The binder, an antibody Fv, covered a mostly helical surface of a phage tail assembly protein from Arcobacteraceae, where hydrophobic side chains lay among charged and polar ones. All structures and effects described here were computed, and none was confirmed by experiment.

Target sequence: MNSKNKKTVAYLGDQKLELSTPLKIGGKDITEIVIKEPKVKDLKAVSHIKDDLEQTITLIANKSGFTIDEVEDFPTHIYMKLQELVKPFLS

Starting design: VH: QVQLQQSGAELVRPGTSVKVSCKASGYSITDGLMQWIKQRPGQGLEWIGVIFPDLDLTDYNANFKGKATLTADKSSSIVYMQLSSLTSDDSAVYFCAREVYLGSVISFYWGQGTTLTVSS VL: DVVMTQTPLSLPVSLGDQASISCSSSQSIKEFLNFNSLHWYLQKPGQSPKLLIYKISKRASGVPDRFSGSGSGTYFTLKISRVEAEDLGVYFCSQTDLMSWTFGGGTKLEIK

A model of the two together, with the target as the first chain:
Amino acid sequence: MNSKNKKTVAYLGDQKLELSTPLKIGGKDITEIVIKEPKVKDLKAVSHIKDDLEQTITLIANKSGFTIDEVEDFPTHIYMKLQELVKPFLS
Amino acid sequence: QVQLQQSGAELVRPGTSVKVSCKASGYSITDGLMQWIKQRPGQGLEWIGVIFPDLDLTDYNANFKGKATLTADKSSSIVYMQLSSLTSDDSAVYFCAREVYLGSVISFYWGQGTTLTVSS
Amino acid sequence: DVVMTQTPLSLPVSLGDQASISCSSSQSIKEFLNFNSLHWYLQKPGQSPKLLIYKISKRASGVPDRFSGSGSGTYFTLKISRVEAEDLGVYFCSQTDLMSWTFGGGTKLEIK
């Protein structure tokens, strides 16, 4: 087997954010948020949204299983960590 | 108040290693990415690499693979950059930096820089 | 690898002049999710770079409206409508591309 130049692409899989203080959402205490790895169709589904924040919130909602209203109620610091978790998927 | 405080200037001999620190305050380094940048005297800015401590992820500019190693102490909120096999080409100011997004607003935070001088 | 090319390398001006600095990239820059964009910095001697313009055309907090940015695709421009003494220094364009950054070579704005 002769390979001139082989690049290894790591499969990242779903990413988790563990919460030190539970979020209360819909009467449940949430201790972790899981972001599923986006597919091209997930990016396409939000491509029509013009407002940058709305676009990112919608992608996170779609891949975490929370509603948009629920994501909008996340503490800003938690939301910003979720934004950082998305970057490795797209790099 | 987000601040990135870097360790002091270093004067070192060729062939040795050096470790530069960047301490974050006003946030935790587990909150996201931290970038490292090189600037030789009178020259432009060159991206070295990035670390995401919470995910144990690093990525490097090809020119710095094997030269720079990024590590973190999450409990102290400090990122380290080690430079190995030092030569005069490594003499530069080194910056840590971070970007923070909220909607269409992006904020950039830079450390004050650490001057490294490699001389015989 | 993305290459960012700035022109001119040096830009001598008189106070009150209009100044224009260009940055071109070897690959098209398409903004998506705030993760891929172009920014402008000013660096004074002995200081860290200071953000002027982010996301091509948005002024950073405290930046006067005499600074403006524009462009798309592979070609971007920073303009200063009336240069003041505090505007002197080296200007850099920068691309943020997901996890990585790329910089232009710099343009020194200096008095004739």

Residues are numbered sequentially along each chain, and those labelled heavy or light belong to the binder. Each candidate was built from, and compared with, the current lead, initially the starting design.

The first candidate carried isoleucine in place of heavy Leu55 and tyrosine in place of light Phe32. Its predicted binding strength was lower than the current lead's. Leu55, in CDR-H2, had rested on target Leu85, and Phe32, in CDR-L1, on target Leu43. Altered branching or an added hydroxyl could have disturbed these hydrophobic contacts, but the candidate could not be placed reliably and the effects were inseparable.

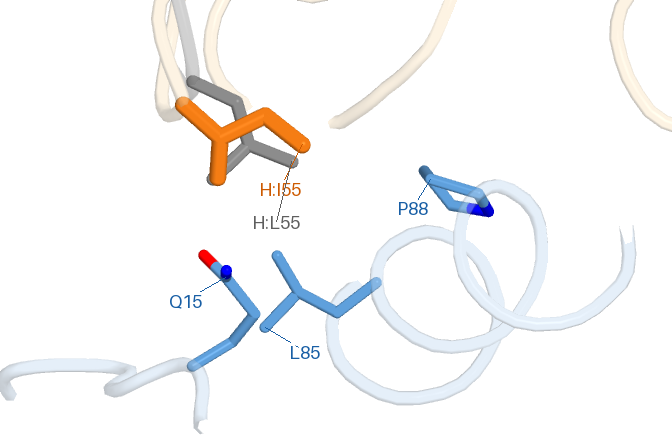
Isoleucine in place of heavy Leu55 near target Gln15, Leu85 and Pro88, with the old side chain gray, the new one orange and target residues blue. In every panel, a dashed line is a polar contact in that particular model; a bond that most other predictions lack is treated as absent in the text.

With isoleucine in place of heavy Thr58 and proline in place of heavy Tyr101, the binder was expected to bind less tightly. Thr58 had no stable target contact, whereas Tyr101, in CDR-H3, lay against target Lys87 and hydrogen-bonded through its backbone to target Gln83. Proline lacks an amide hydrogen and restricts the backbone, so it may have broken that bond, although it was not tested alone and the binding geometry was uncertain.

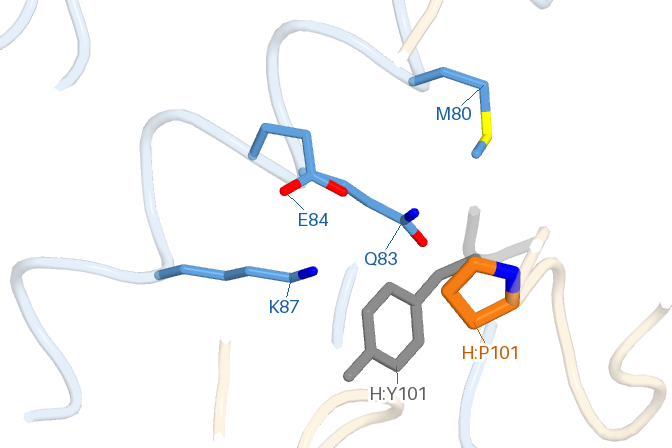
Proline in place of heavy Tyr101, with target Met80, Gln83, Glu84 and Lys87.

Leucine in place of light Phe35 brought a predicted loss in complex formation. The CDR-L1 ring had lain against target Val86, Lys87 and Leu90. No dependable structure emerged, but leucine was plausibly too small or the wrong shape to cover this patch.

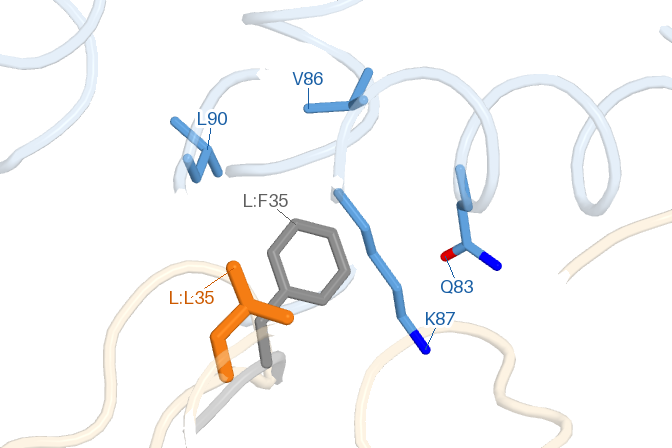
Leucine in place of light Phe35, with target Gln83, Val86, Lys87 and Leu90.

For glycine in place of heavy Leu102, modelled affinity probably sank below the current lead's. Leu102 had touched target Thr76. The new arrangement was unresolved, and either the lost nonpolar contact or a more flexible CDR-H3 could have been responsible.

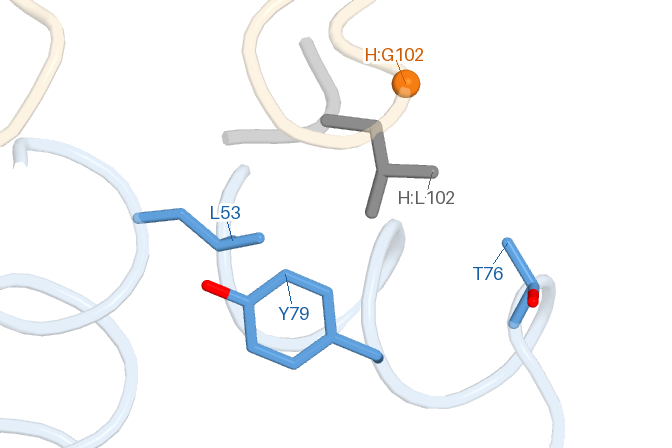
Glycine in place of heavy Leu102, with target Leu53, Thr76 and Tyr79.

Serine in place of light Asn34 left predicted affinity essentially unaltered. Asparagine had rested against target Asp52, and serine hydrogen-bonded to it instead. The two small polar residues apparently served about equally well, and Asn34 was kept.

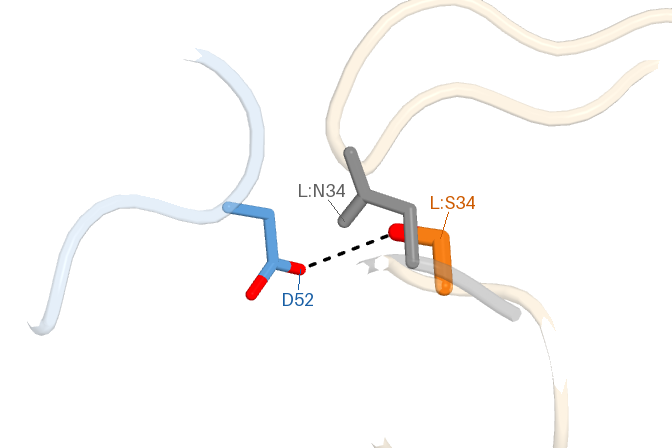
Serine in place of light Asn34, beside target Asp52.

With histidine in place of light Leu98, computed binding strength seemed level with the current lead's. Leu98, in CDR-L3, had contacted target Leu90 and Ser91 at the end of the chain. Histidine's contacts could not be established, so the result only suggested that leucine was not essential. The swap was not adopted.

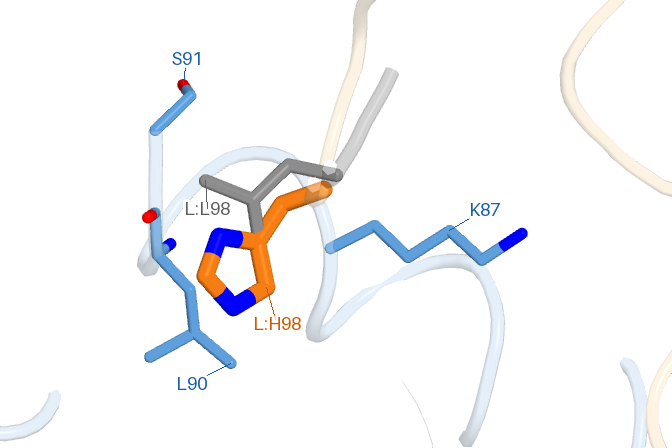
Histidine in place of light Leu98, with target Lys87, Leu90 and Ser91.

Given tryptophan in place of heavy Thr30 and lysine in place of heavy Asp31, the binder was expected to bind more weakly. In CDR-H1, Thr30 had no persistent target contact, while Asp31 formed a salt bridge with target Lys81. Reversing the charge likely turned attraction into repulsion, though no trustworthy complex was obtained and the bulky tryptophan may have contributed.

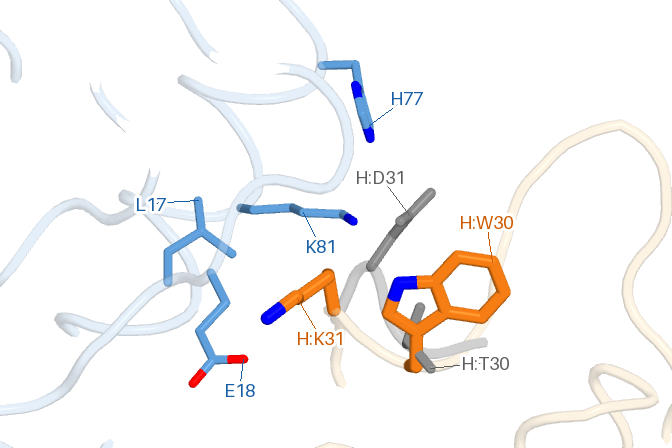
Tryptophan in place of heavy Thr30 and lysine in place of heavy Asp31, overlaid on the earlier design's pose near target Leu17, Glu18, His77 and Lys81.

Asparagine in place of light Lys58, together with glutamate in place of light Ala60, produced a predicted loss in binding. Neither CDR-L2 residue had consistently touched the target, and the candidate's placement was unclear. The pair made the binder more negative, but the contacts offered no explanation.

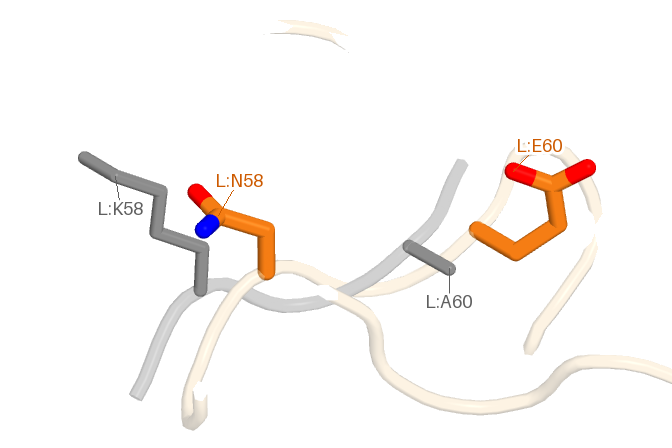
Asparagine in place of light Lys58 and glutamate in place of light Ala60, with no target residue near enough to draw.

With isoleucine in place of heavy Tyr101 and phenylalanine in place of light Leu98, modelled affinity probably rose above the current lead's. Ile101 kept the backbone hydrogen bond to target Gln83 and leaned on that residue instead of Lys87. Phe98 reached target Lys87 while retaining Leu90 and Ser91, and light Phe35 gained contact with Gln83. Closer packing along this helix may have helped, but neither swap could be credited alone. Both entered the current lead.

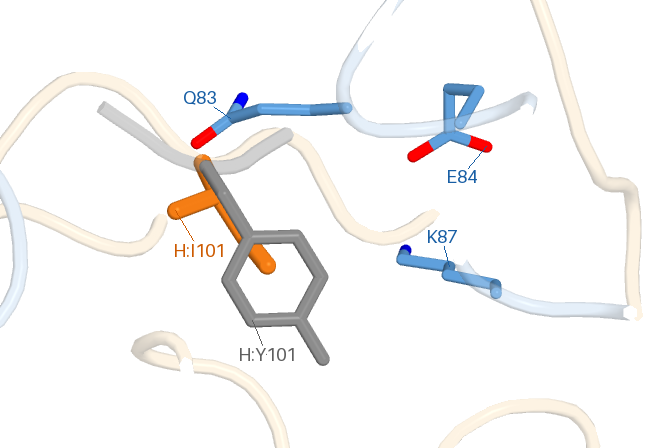
Isoleucine in place of heavy Tyr101, with target Gln83, Glu84 and Lys87.

Arginine in place of heavy Leu102, combined with glycine in place of light Phe32, sharply decreased predicted affinity. In the current lead, Leu102 touched target Thr76 and Met80, and Phe32 covered target Leu43, Val46 and Gln55. The candidate had no well-defined binding position. Introducing a charge at one largely nonpolar contact and removing the ring from another could each have been costly.

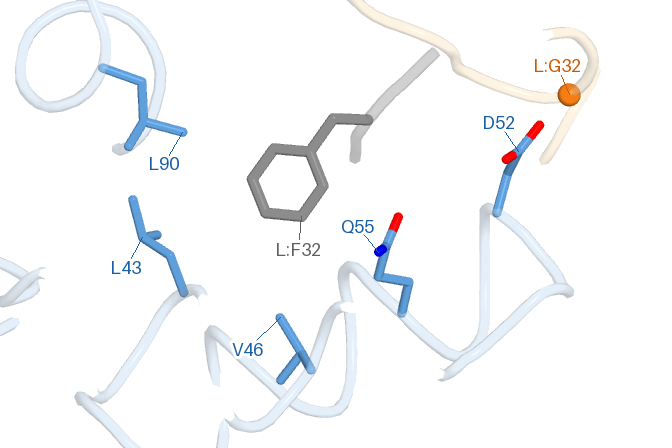
Glycine in place of light Phe32, overlaid on the earlier design's pose near target Leu43, Val46, Asp52, Gln55 and Leu90.

For aspartate in place of light Phe32, computed binding strength seemed far lower than the current lead's. Although the complex was again poorly defined, this swap isolated the position. A short, charged side chain presumably could not replace the ring against target Leu43 and Val46, a reading consistent with the glycine-containing candidate.

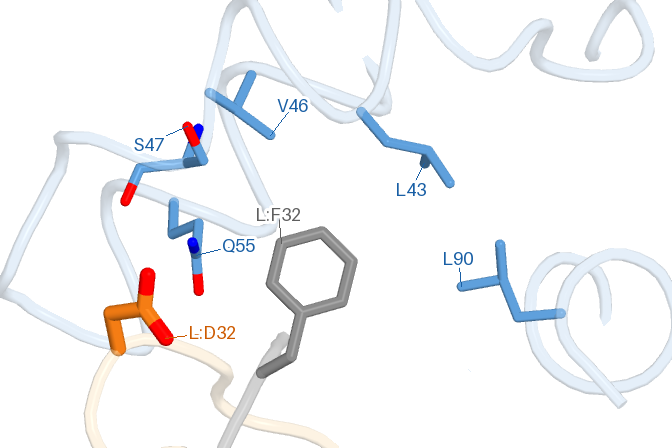
Aspartate in place of light Phe32, overlaid on the earlier design's pose near target Leu43, Val46, Ser47, Gln55 and Leu90.

With tryptophan in place of light Leu33, the binder was expected to bind less tightly. Leu33 had lain against target Gln55 and Leu59, with backbone hydrogen bonds to Gln55 and Thr56. Tryptophan additionally reached target Leu43, Val46 and Leu90, but the hydrogen bonds disappeared and light Phe32 lost Leu43 and Gln55. The larger ring appeared to displace its neighbour and unsettle the loop.

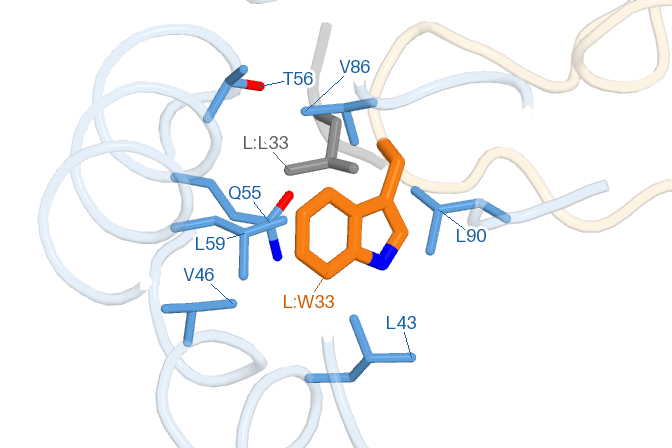
Tryptophan in place of light Leu33, with target Leu43, Val46, Gln55, Thr56, Leu59, Val86 and Leu90.

Serine in place of light Phe98 yielded a predicted gain in complex formation. Like the ring, serine touched target Lys87 and Leu90, but it also hydrogen-bonded to the backbone of Lys87 and Ser91. Heavy Asp31 gained packing against target Lys81 and light Phe32 reached target Ser47, while light Phe35 lost Gln83. Exposed backbone at the helix end may have suited a small hydroxyl better than a ring. Ser98 joined Ile101 in the current lead.

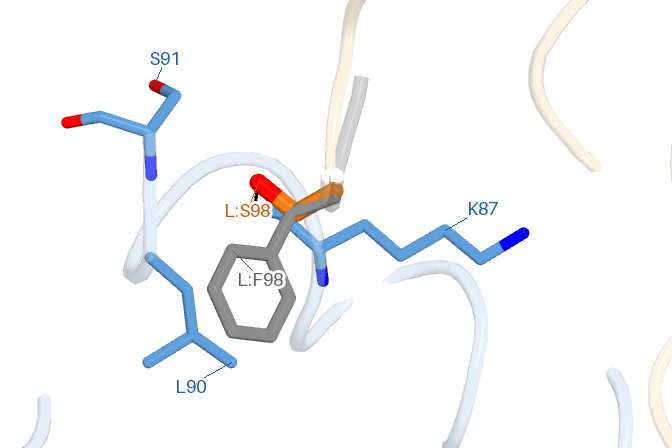
Serine in place of light Phe98, with target Lys87, Leu90 and Ser91.

For leucine in place of heavy Gly103, modelled affinity probably exceeded the current lead's. Glycine had only grazed target Asp52 and Leu53, whereas leucine settled against Leu53, apparently filling unused hydrophobic space. Light Asn34 also gained contact with Leu53 and a backbone hydrogen bond to target Thr56. The swap was carried forward despite apparent costs: light Glu31 approached the like-charged target Asp52, heavy Asp31 lost its packing against Lys81, and light Ser98 lost Leu90 and its bond to Ser91.

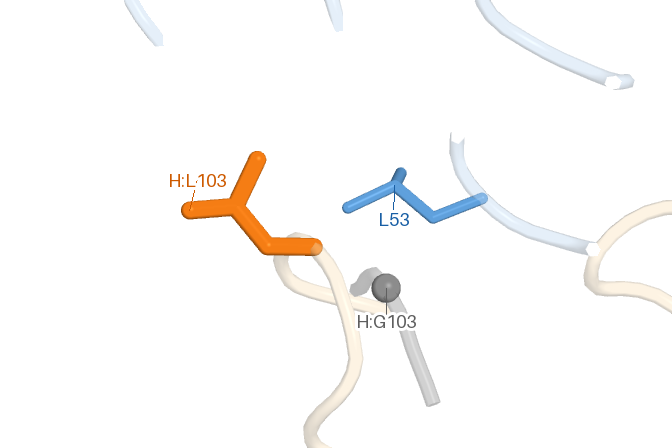
Leucine in place of heavy Gly103, beside target Leu53.

Tryptophan in place of light Phe35 decreased predicted affinity. Both rings contacted target Thr56, Gln83, Val86, Lys87 and Leu90, but with tryptophan, light Leu33 lost Leu90 and light Met99 lost Lys87. The extra bulk seemed to crowd these neighbours. Together with the leucine result, this suggested a site sized for phenylalanine.

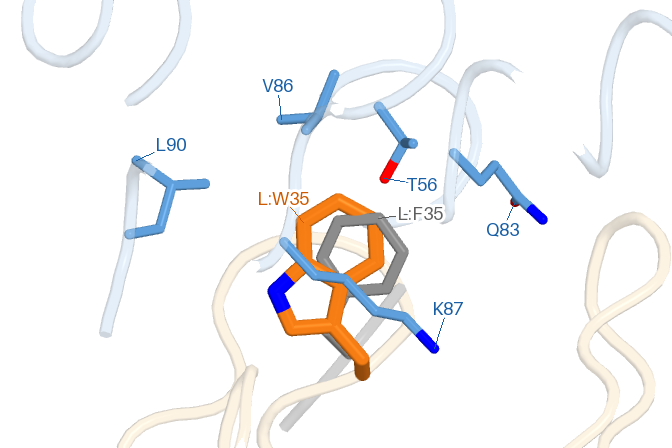
Tryptophan in place of light Phe35, with target Thr56, Gln83, Val86, Lys87 and Leu90.

The best design overall carried isoleucine in place of heavy Tyr101, leucine in place of heavy Gly103 and serine in place of light Leu98. It was predicted to bind far better than the starting design, with moderate confidence in the modelled interface.

Final design: VH: QVQLQQSGAELVRPGTSVKVSCKASGYSITDGLMQWIKQRPGQGLEWIGVIFPDLDLTDYNANFKGKATLTADKSSSIVYMQLSSLTSDDSAVYFCAREVILLSVISFYWGQGTTLTVSS VL: DVVMTQTPLSLPVSLGDQASISCSSSQSIKEFLNFNSLHWYLQKPGQSPKLLIYKISKRASGVPDRFSGSGSGTYFTLKISRVEAEDLGVYFCSQTDSMSWTFGGGTKLEIK

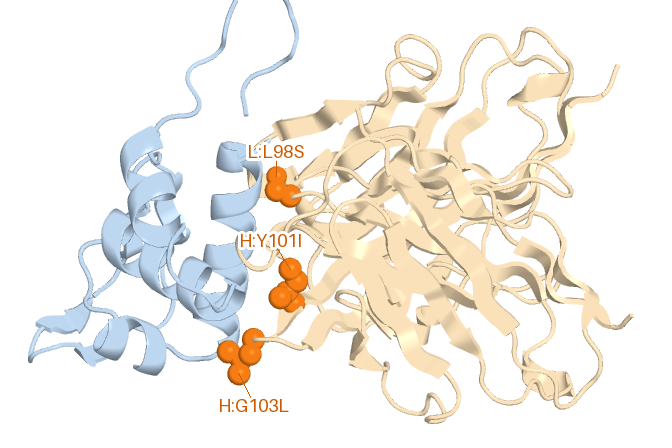
The final complex, with the target pale blue, the binder pale orange and side chains that differ from the start as orange spheres.

Overall, the predictions favored closely fitted hydrophobic side chains: light Phe32 against target Leu43 and Val46, light Leu33 against Leu59, light Phe35 against Val86, Lys87 and Leu90, and heavy Leu102 and Leu103 against Met80 and Leu53, respectively. Heavy Phe52, Leu55 and Leu57 covered target Leu85 and Pro88, though none was varied alone.

Among polar contacts, the predictions favored a small hydroxyl over phenylalanine at light 98, and accepted asparagine or serine at light 34. The best design retained backbone hydrogen bonds from heavy 101 to target Gln83 and from light 33 to Gln55, along with salt bridges from heavy Asp31 to Lys81, heavy Glu99 to Lys87 and light Lys55 to Asp52. The predictions disfavored aspartate at light 32, tryptophan at light 33 or 35, leucine at light 35 and glycine at heavy 102. Less certainly, since they appeared only in paired swaps, proline at heavy 101, lysine at heavy 31, arginine at heavy 102 and glycine or tyrosine at light 32 were also best avoided.